Client: The ribosome maturation factor RimM presents hydrophobic side chains interspersed with charged groups and exposed backbone. How can a 71-residue minibinder cover the greasy parts while satisfying the polar ones?

The target is: MTDMFFKVGKILKPHGLKGNLKVHLYDKDRENQIPEFFFINGEKIFVENFGRIGSNFVIKFKGVDNRTDAEKLKDLYLEVEEKDLVKLKDNQYHSHKIVGSKIISKDGKEIGKVVNIIFLENGDVLEVDIKGKKETILFKKDFFSKIDPDSKILQLKYEEEFYAF

The starting binder is: GPNRFTAFDIAYAELVRIVVNRESPEVENAKSAEELKKALEKALGKDLISKLTDEEYEELFNTKKYLKLIQ

Predicted complex (target, then binder):
């Protein structure tokens, strides 16, 4: 049972030969709130260094000192306990608060659910299941009449065809 | 429809769906913004894609590259 741990990023690939790793962080402000360690495969792995190098977010972990060790962590997830989740601004949302949300139509009918959120520079995108079909919705406030992360409800502002279903 | 919803917003959400769901080899394999433009015209129609600027095509291409990197 892993419901005490929250995925907050993914290790993409080695960066260089000294054990550094390129990572993708799900929450936009995480790079300003790096914890002392992440859980990777259930084990605490301590952060030695962290920084942006060009377009890449790079983390050096203690004990991961060469490319061979770094390769073993490729494609693994970074997890934290709830206390280490990033503190959000008013218009930002943690993925665990949004994933699993019901999608409610403009007229109040439940039509689907959020299965994932993708954090992207030009706007976040929801992966959704709408009546058994995999769809996407651009996650902008203007597209929703209600965003309620605590009750896990997202209500669409417009008719379904607008969202390209 | 709403004036705040641009052709780019629609194309952007559709691009993400196409890449994540692996719906178009041409989109997936595009090696430039120009190749991506042609692939998206085939997938989404020329009417939508013709409304985008050159800068918007480049942003879609950068998005596609990033999506492939993090998958």
């Amino acid at each position: 049972m892993t419901d005490m741990f929250f995925k907050v990023g993914k290790i993409l690939k080695p960066h260089g030969l000294k054990g550094n790793l390129k990572v993708h962080l799900y929450d936009k402000d995480r790079e300003n709130q790096i914890p002392e360690f992440f859980f990777i495969n259930g084990e605490k792995i301590f952060v030695e260094n962290f920084g942006r190098i060009g377009s890449n977010f790079v983390i050096k972990f203690k004990g991961v000192d060469n490319r061979t060790d770094a390769e073993k962590l490729k494609d693994l997830y970074l997890e934290v306990e709830e206390k280490d989740l990033v503190k959000l601004k008013d218009n930002q949302y943690h993925s665990h608060k949004i994933v699993g949300s019901k999608i409610i139509s403009k007229d109040g009918k439940e039509i689907g659910k959020v299965v994932n959120i993708i954090f992207l520079e030009n706007g976040d995108v929801l992966e959704v299941d709408i009546k058994g079909k995999k769809e996407t919705i651009l996650f902008k406030k203007d597209f929703f009449s209600k965003i309620d992360p605590d009750s896990k409800i997202l209500q669409l502002k417009y008719e379904e065809e607008f969202y390209a279903f | 429809g709403p004036n705040r919803f641009t052709a780019f917003d629609i194309a952007y959400a559709e691009l993400v769906r196409i890449v994540v769901n692996r719906e178009s080899p041409e989109v997936e394999n595009a090696k430039s913004a120009e190749e991506l433009k042609k692939a998206l015209e085939k997938a989404l129609g020329k009417d939508l894609i013709s409304k985008l600027t050159d800068e918007e095509y480049e942003e879609l291409f950068n998005t596609k590259k990033y999506l492939k990197l993090i998958q």

Consultant: We can compare substitutions in the binder, each against the current lead, the best design so far. Every structure and binding outcome here is computed, not measured.

Client: What happens to binding when the binder carries D9E?

Consultant: Predicted binding stays about level. On helix 1, either acid rests against target L138 and forms a salt bridge with K140. Binder A13 loses its backbone hydrogen bond to target T136, and the starting design remains the current lead.

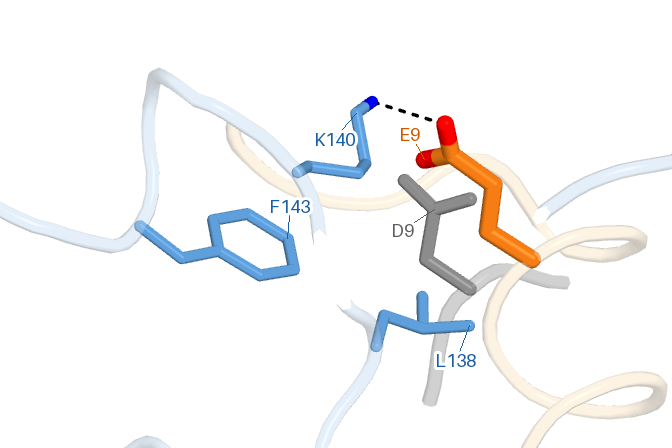
Binder D9E near target L138, K140 and F143, with the old side chain gray, the new one orange and target residues blue. In every panel, a dashed line is a polar contact in that particular model; the description keeps to bonds found in a majority of the models.

Client: Would V16S be considered an affinity-maturing change?

Consultant: No, it sharply erodes predicted affinity. This helix 1 valine sits against target V125, and with serine the binder has no reliable modelled placement. A small polar group is probably a poor partner for that hydrophobic spot.

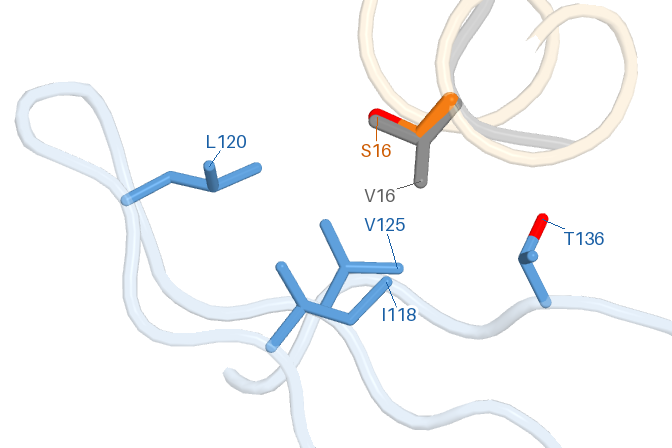
V16S laid onto the earlier pose, with target I118, L120, V125 and T136.

Client: Should I expect A13I/I70R to boost binding?

Consultant: No, expect little change, so neither is kept. The binder shifts: I13 on helix 1 meets target T136, L138 and F165, while position 70 on helix 5 leaves target K10, L12 and H24 for Y26, Y77 and F119. The new contacts may be offset by losses, including binder D9's salt bridge.

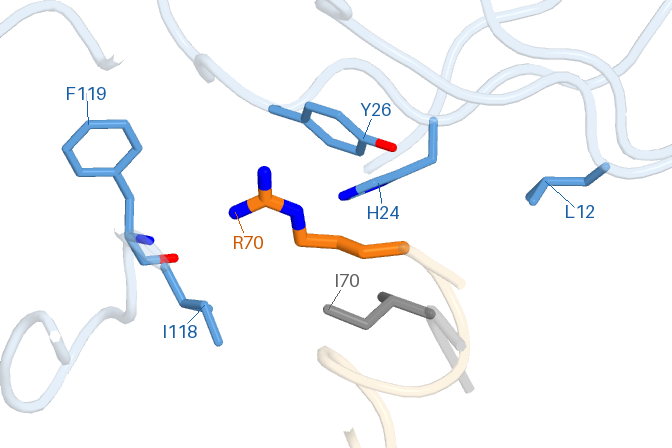
I70R with target L12, H24, Y26, I118 and F119.

Client: Suppose someone swaps in N21E. Is that an upgrade?

Consultant: No, a predicted downgrade. N21 on helix 1 lies against target K134 and hydrogen-bonds to its backbone. The glutamate design cannot be placed confidently, perhaps because a longer side chain with no hydrogen-bond donor cannot replace the amide.

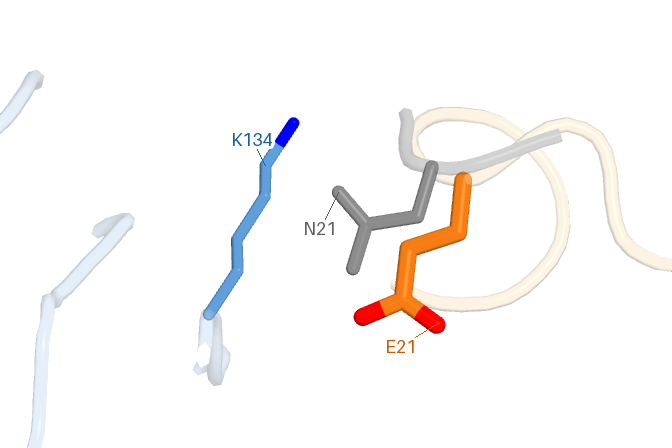
N21E beside target K134.

Client: Does F5P hurt or help binding?

Consultant: It helps greatly in the prediction, and this design becomes the current lead. Proline keeps this loop position against target F143, Y158 and F162, while binder N3 gains contact with target D142, and binder R4 with target Y158. Proline restricts the backbone, which may settle the loop against the aromatic patch.

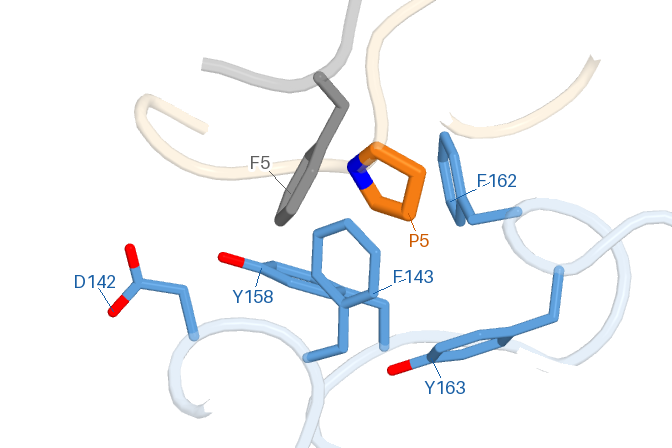
F5P with target D142, F143, Y158, F162 and Y163.

Client: D9E on this lead: keep or toss?

Consultant: Toss; predicted binding worsens. Glutamate retains target L138 and the K140 salt bridge, but loses the contact aspartate now makes with target F143. Binder R4 also leaves target Y158. The same substitution can evidently fare differently as its surroundings change.

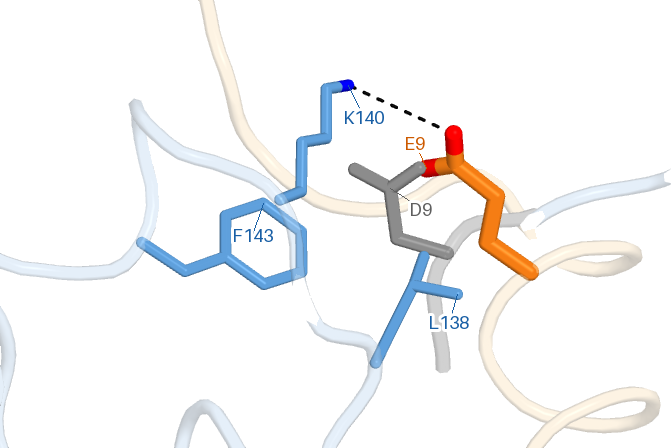
D9E with target L138, K140 and F143.

Client: What happens to binding with Y12F?

Consultant: It is predicted to deteriorate badly. Y12 on helix 1 nestles among target L120, N122, G123, V125 and L138, hydrogen-bonding to the G123 backbone. Phenylalanine preserves most of the packing but lacks the hydroxyl, suggesting that this bond matters. Binder R4 also loses target Y158.

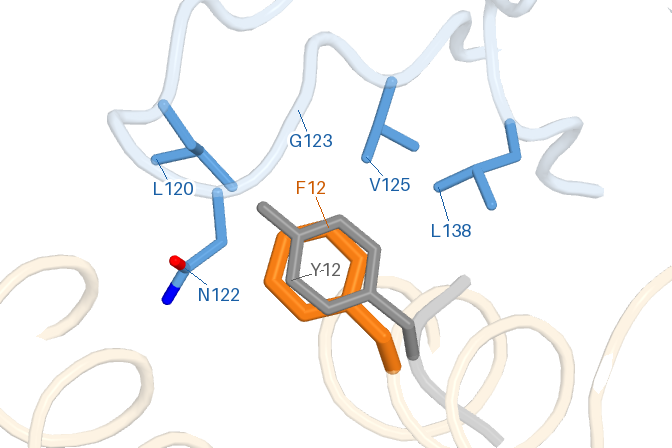
Y12F among target L120, N122, G123, V125 and L138.

Client: Would D9E/E59K count as affinity-maturing?

Consultant: Yes, computed affinity improves, and both join F5P in the current lead. E9 keeps its salt bridge but loses target F143, while K59 on helix 5 still touches target N122 without the former hydrogen bond. Binder N21 gains packing against target K134, and binder N3 and R4 lose contacts. Since D9E alone hurts this lead, E59K probably supplies the gain, though the contacts do not explain how.

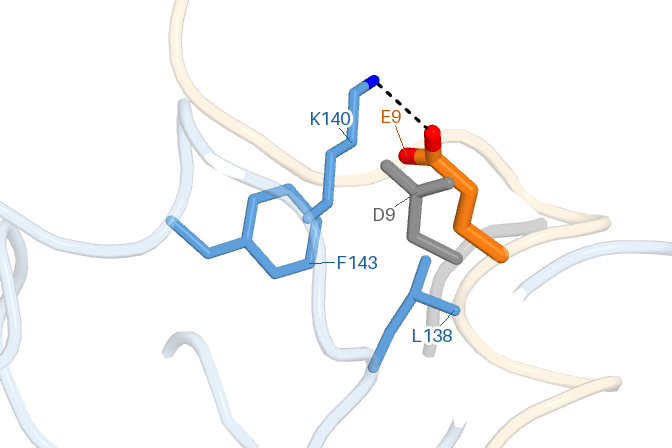
The D9E substitution beside target L138, K140 and F143.

Client: Should I expect a boost from Y12L/L67Y?

Consultant: No, expect a steep decline, with no dependable bound arrangement. Leucine cannot make tyrosine's hydrogen bond to target G123, and L67Y puts a larger, more polar group where helix 5 meets target I118 and L120. Either could be responsible.

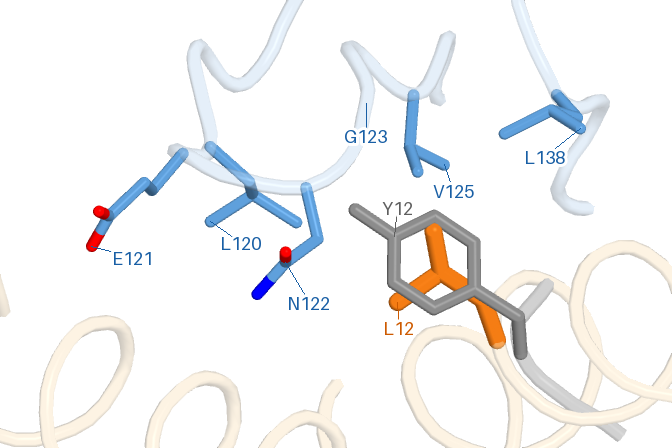
Y12L with target L120, N122, G123, V125 and L138.

Client: Would swapping in Y12F/V16A be an upgrade?

Consultant: No, a large downgrade in the model. Both positions keep their target neighbours, but the hydrogen bond to target G123 disappears and alanine offers target V125 less surface. Y12F alone is already costly in an earlier lead, so alanine's share is unclear.

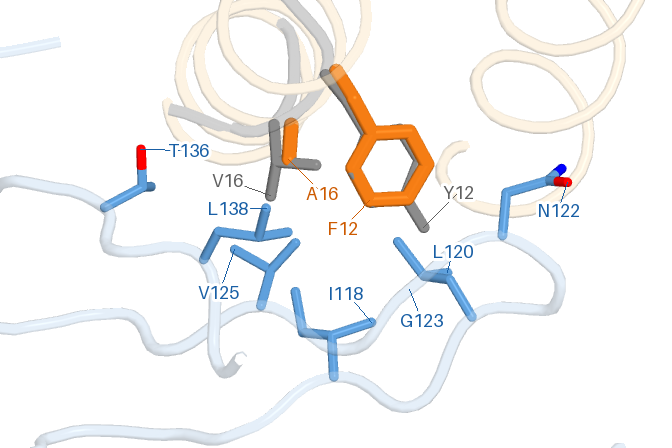
Y12F/V16A with target I118, L120, G123, V125, T136 and L138.

Client: Say whether Y12H hurts or helps.

Consultant: Neither, by the prediction, so the current lead keeps tyrosine. Histidine gives up target V125 and L138, yet still lies against L120, N122 and G123 and bonds to the G123 backbone. Set beside phenylalanine, this suggests that the hydrogen bond counts for more than the extra hydrophobic reach.

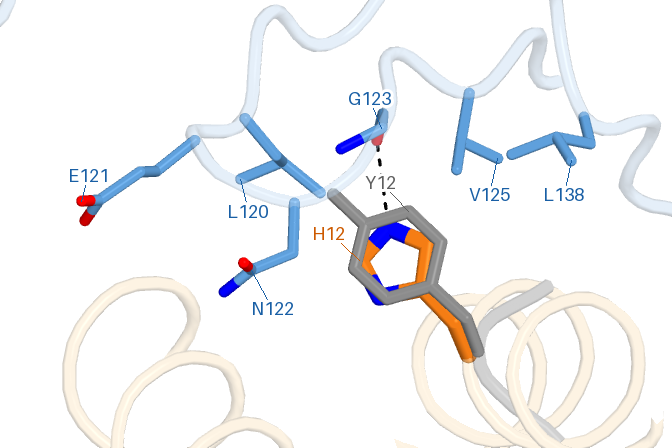
Y12H among target L120, N122, G123, V125 and L138.

Client: R17E/L67F: keep or toss?

Consultant: Toss; modelled binding is far worse, and the binder's placement is uncertain. In the current lead, R17 on helix 1 touches target T136, and binder L67 meets target I118 and L120. An acid near target E135 might be repelled, or the phenyl ring might crowd its neighbours, but this pair cannot separate those effects.

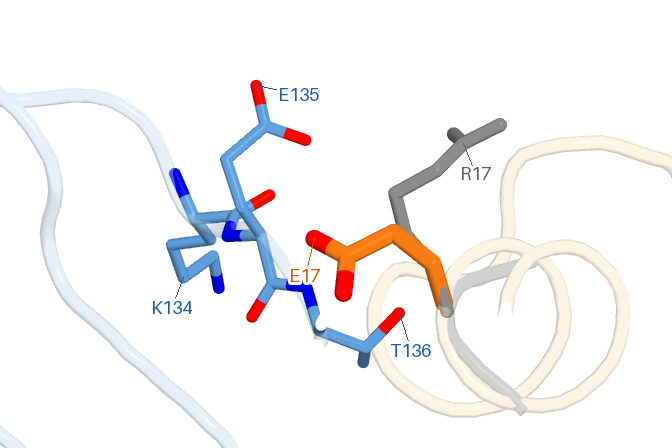
R17E laid onto the earlier pose, with target K134, E135 and T136.

Client: What happens when the binder carries R17Y/N21D?

Consultant: Binding is expected to deteriorate. Y17 keeps target T136 and adds K134, while binder D21 trades the hydrogen bond to that lysine's backbone for a salt bridge. Farther away, binder Y66 and L69 lose target H24 and L12, respectively. The new ion pair apparently does not make up for the losses.

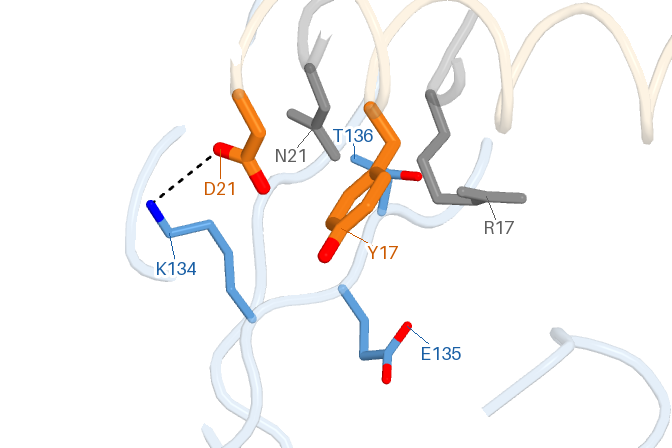
R17Y/N21D with target K134, E135 and T136.

Client: Is E9L an affinity-maturing change?

Consultant: No, it erodes predicted affinity. Leucine touches target L138 and K140, and binder A13 also reaches L138, but the salt bridge is gone. This position seems to prefer a side chain that can both pack and answer the lysine's charge.

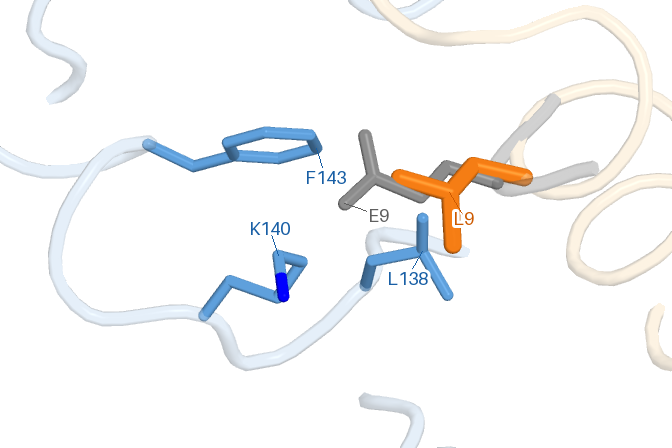
E9L with target L138, K140 and F143.

Client: Should I expect N3P to boost binding?

Consultant: Yes, a boost is predicted, and N3P joins the current lead. This loop position exchanges target Y158 for packing against D142 and K157 and a backbone hydrogen bond to Y163. Binder P2 and R4 gain target F162, and binder P5 gains target F165. A stiffer loop may seat the whole segment better.

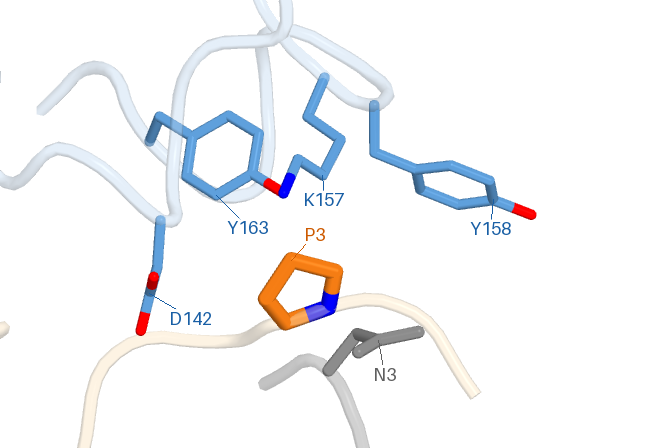
N3P with target D142, K157, Y158 and Y163.

Client: Suppose someone swaps in Y12S/I70Y. An upgrade?

Consultant: No, a large predicted downgrade. Serine makes no consistent contact where tyrosine bonds to target G123. Binder position 70 moves from target H24 to Y26 and I118, and binder P3 loses target K157 and Y163. Losing the ring at 12 is a plausible cause, but neither substitution is isolated.

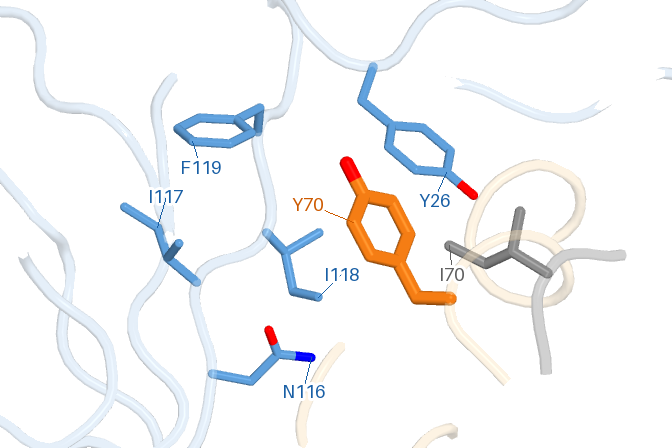
I70Y with target Y26, I118 and F119, the old binder laid onto the new pose.

Client: Does P3V hurt or help?

Consultant: It hurts predicted binding. Valine only grazes target Y158 and F162, giving up proline's contacts with D142, K157 and Y163. Binder P2 also loses target F162, and binder A13 and E14 lose target F165. That points to proline's backbone constraint, more than hydrophobicity, as the useful property.

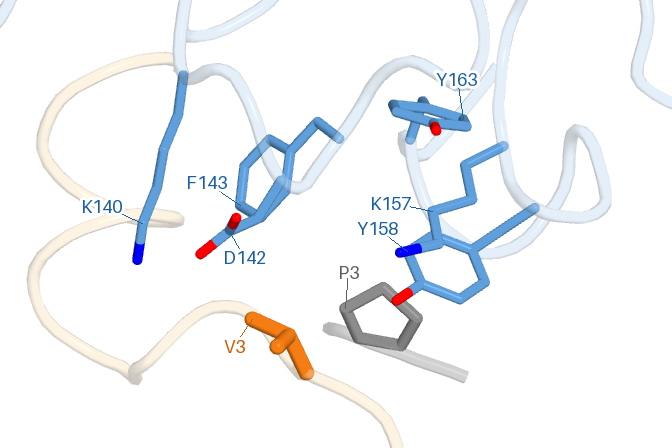
P3V with target D142, K157, Y158 and Y163.

Client: Y12N: keep or toss?

Consultant: Toss; computed binding worsens greatly. Asparagine merely brushes target L120, N122 and G123, with no hydrogen bond, and binder P3 and P5 lose some of their contacts. New packing elsewhere on target L138 and L120 does not compensate. A polar group probably needs a ring's reach and bulk to work here.

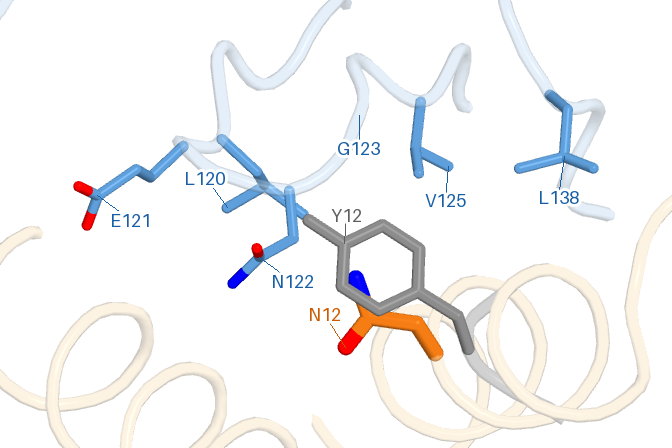
Y12N among target L120, N122, G123, V125 and L138.

Client: Which design ranks best overall?

Consultant: The one carrying N3P/F5P/D9E/E59K. It is predicted to bind far better than the start, with a confidently modelled interface.

Its sequence is: GPPRPTAFEIAYAELVRIVVNRESPEVENAKSAEELKKALEKALGKDLISKLTDEEYEKLFNTKKYLKLIQ

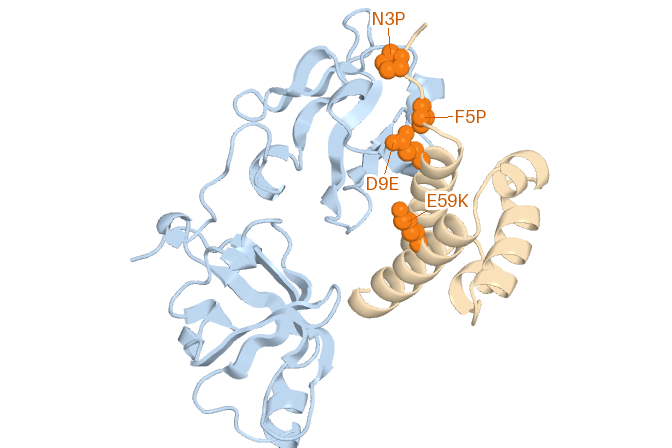
The final complex, with the target pale blue, the binder pale orange and side chains that differ from the start as orange spheres.

Client: So what does this target want from a binder?

Consultant: The predictions favor prolines at binder positions 3 and 5, laying the loop against target D142 and the aromatic patch of F143, F162, Y163 and F165.

Along helix 1, they favor an acid at 9 for target K140 and a hydrogen-bonding ring at 12, tyrosine or histidine, for the target's G123 backbone. They also favor hydrophobic valine at 16 against target V125, and asparagine's amide at 21 for the target's K134 backbone. Binder R17 lies along target E135 and T136, though its replacements appear only in pairs.

On helix 5, lysine is preferred to glutamate at 59, at least alongside E9. Binder Y66, L67, L69 and I70 cover target L12, H24, I118 and L120, but their individual importance is unresolved.

The predictions argue against phenylalanine or small polar residues at binder position 12, serine at 16, leucine at 9, glutamate at 21 and valine at 3. Overall, they favor hydrophobic coverage that preserves the hydrogen bonds to the target's exposed backbone.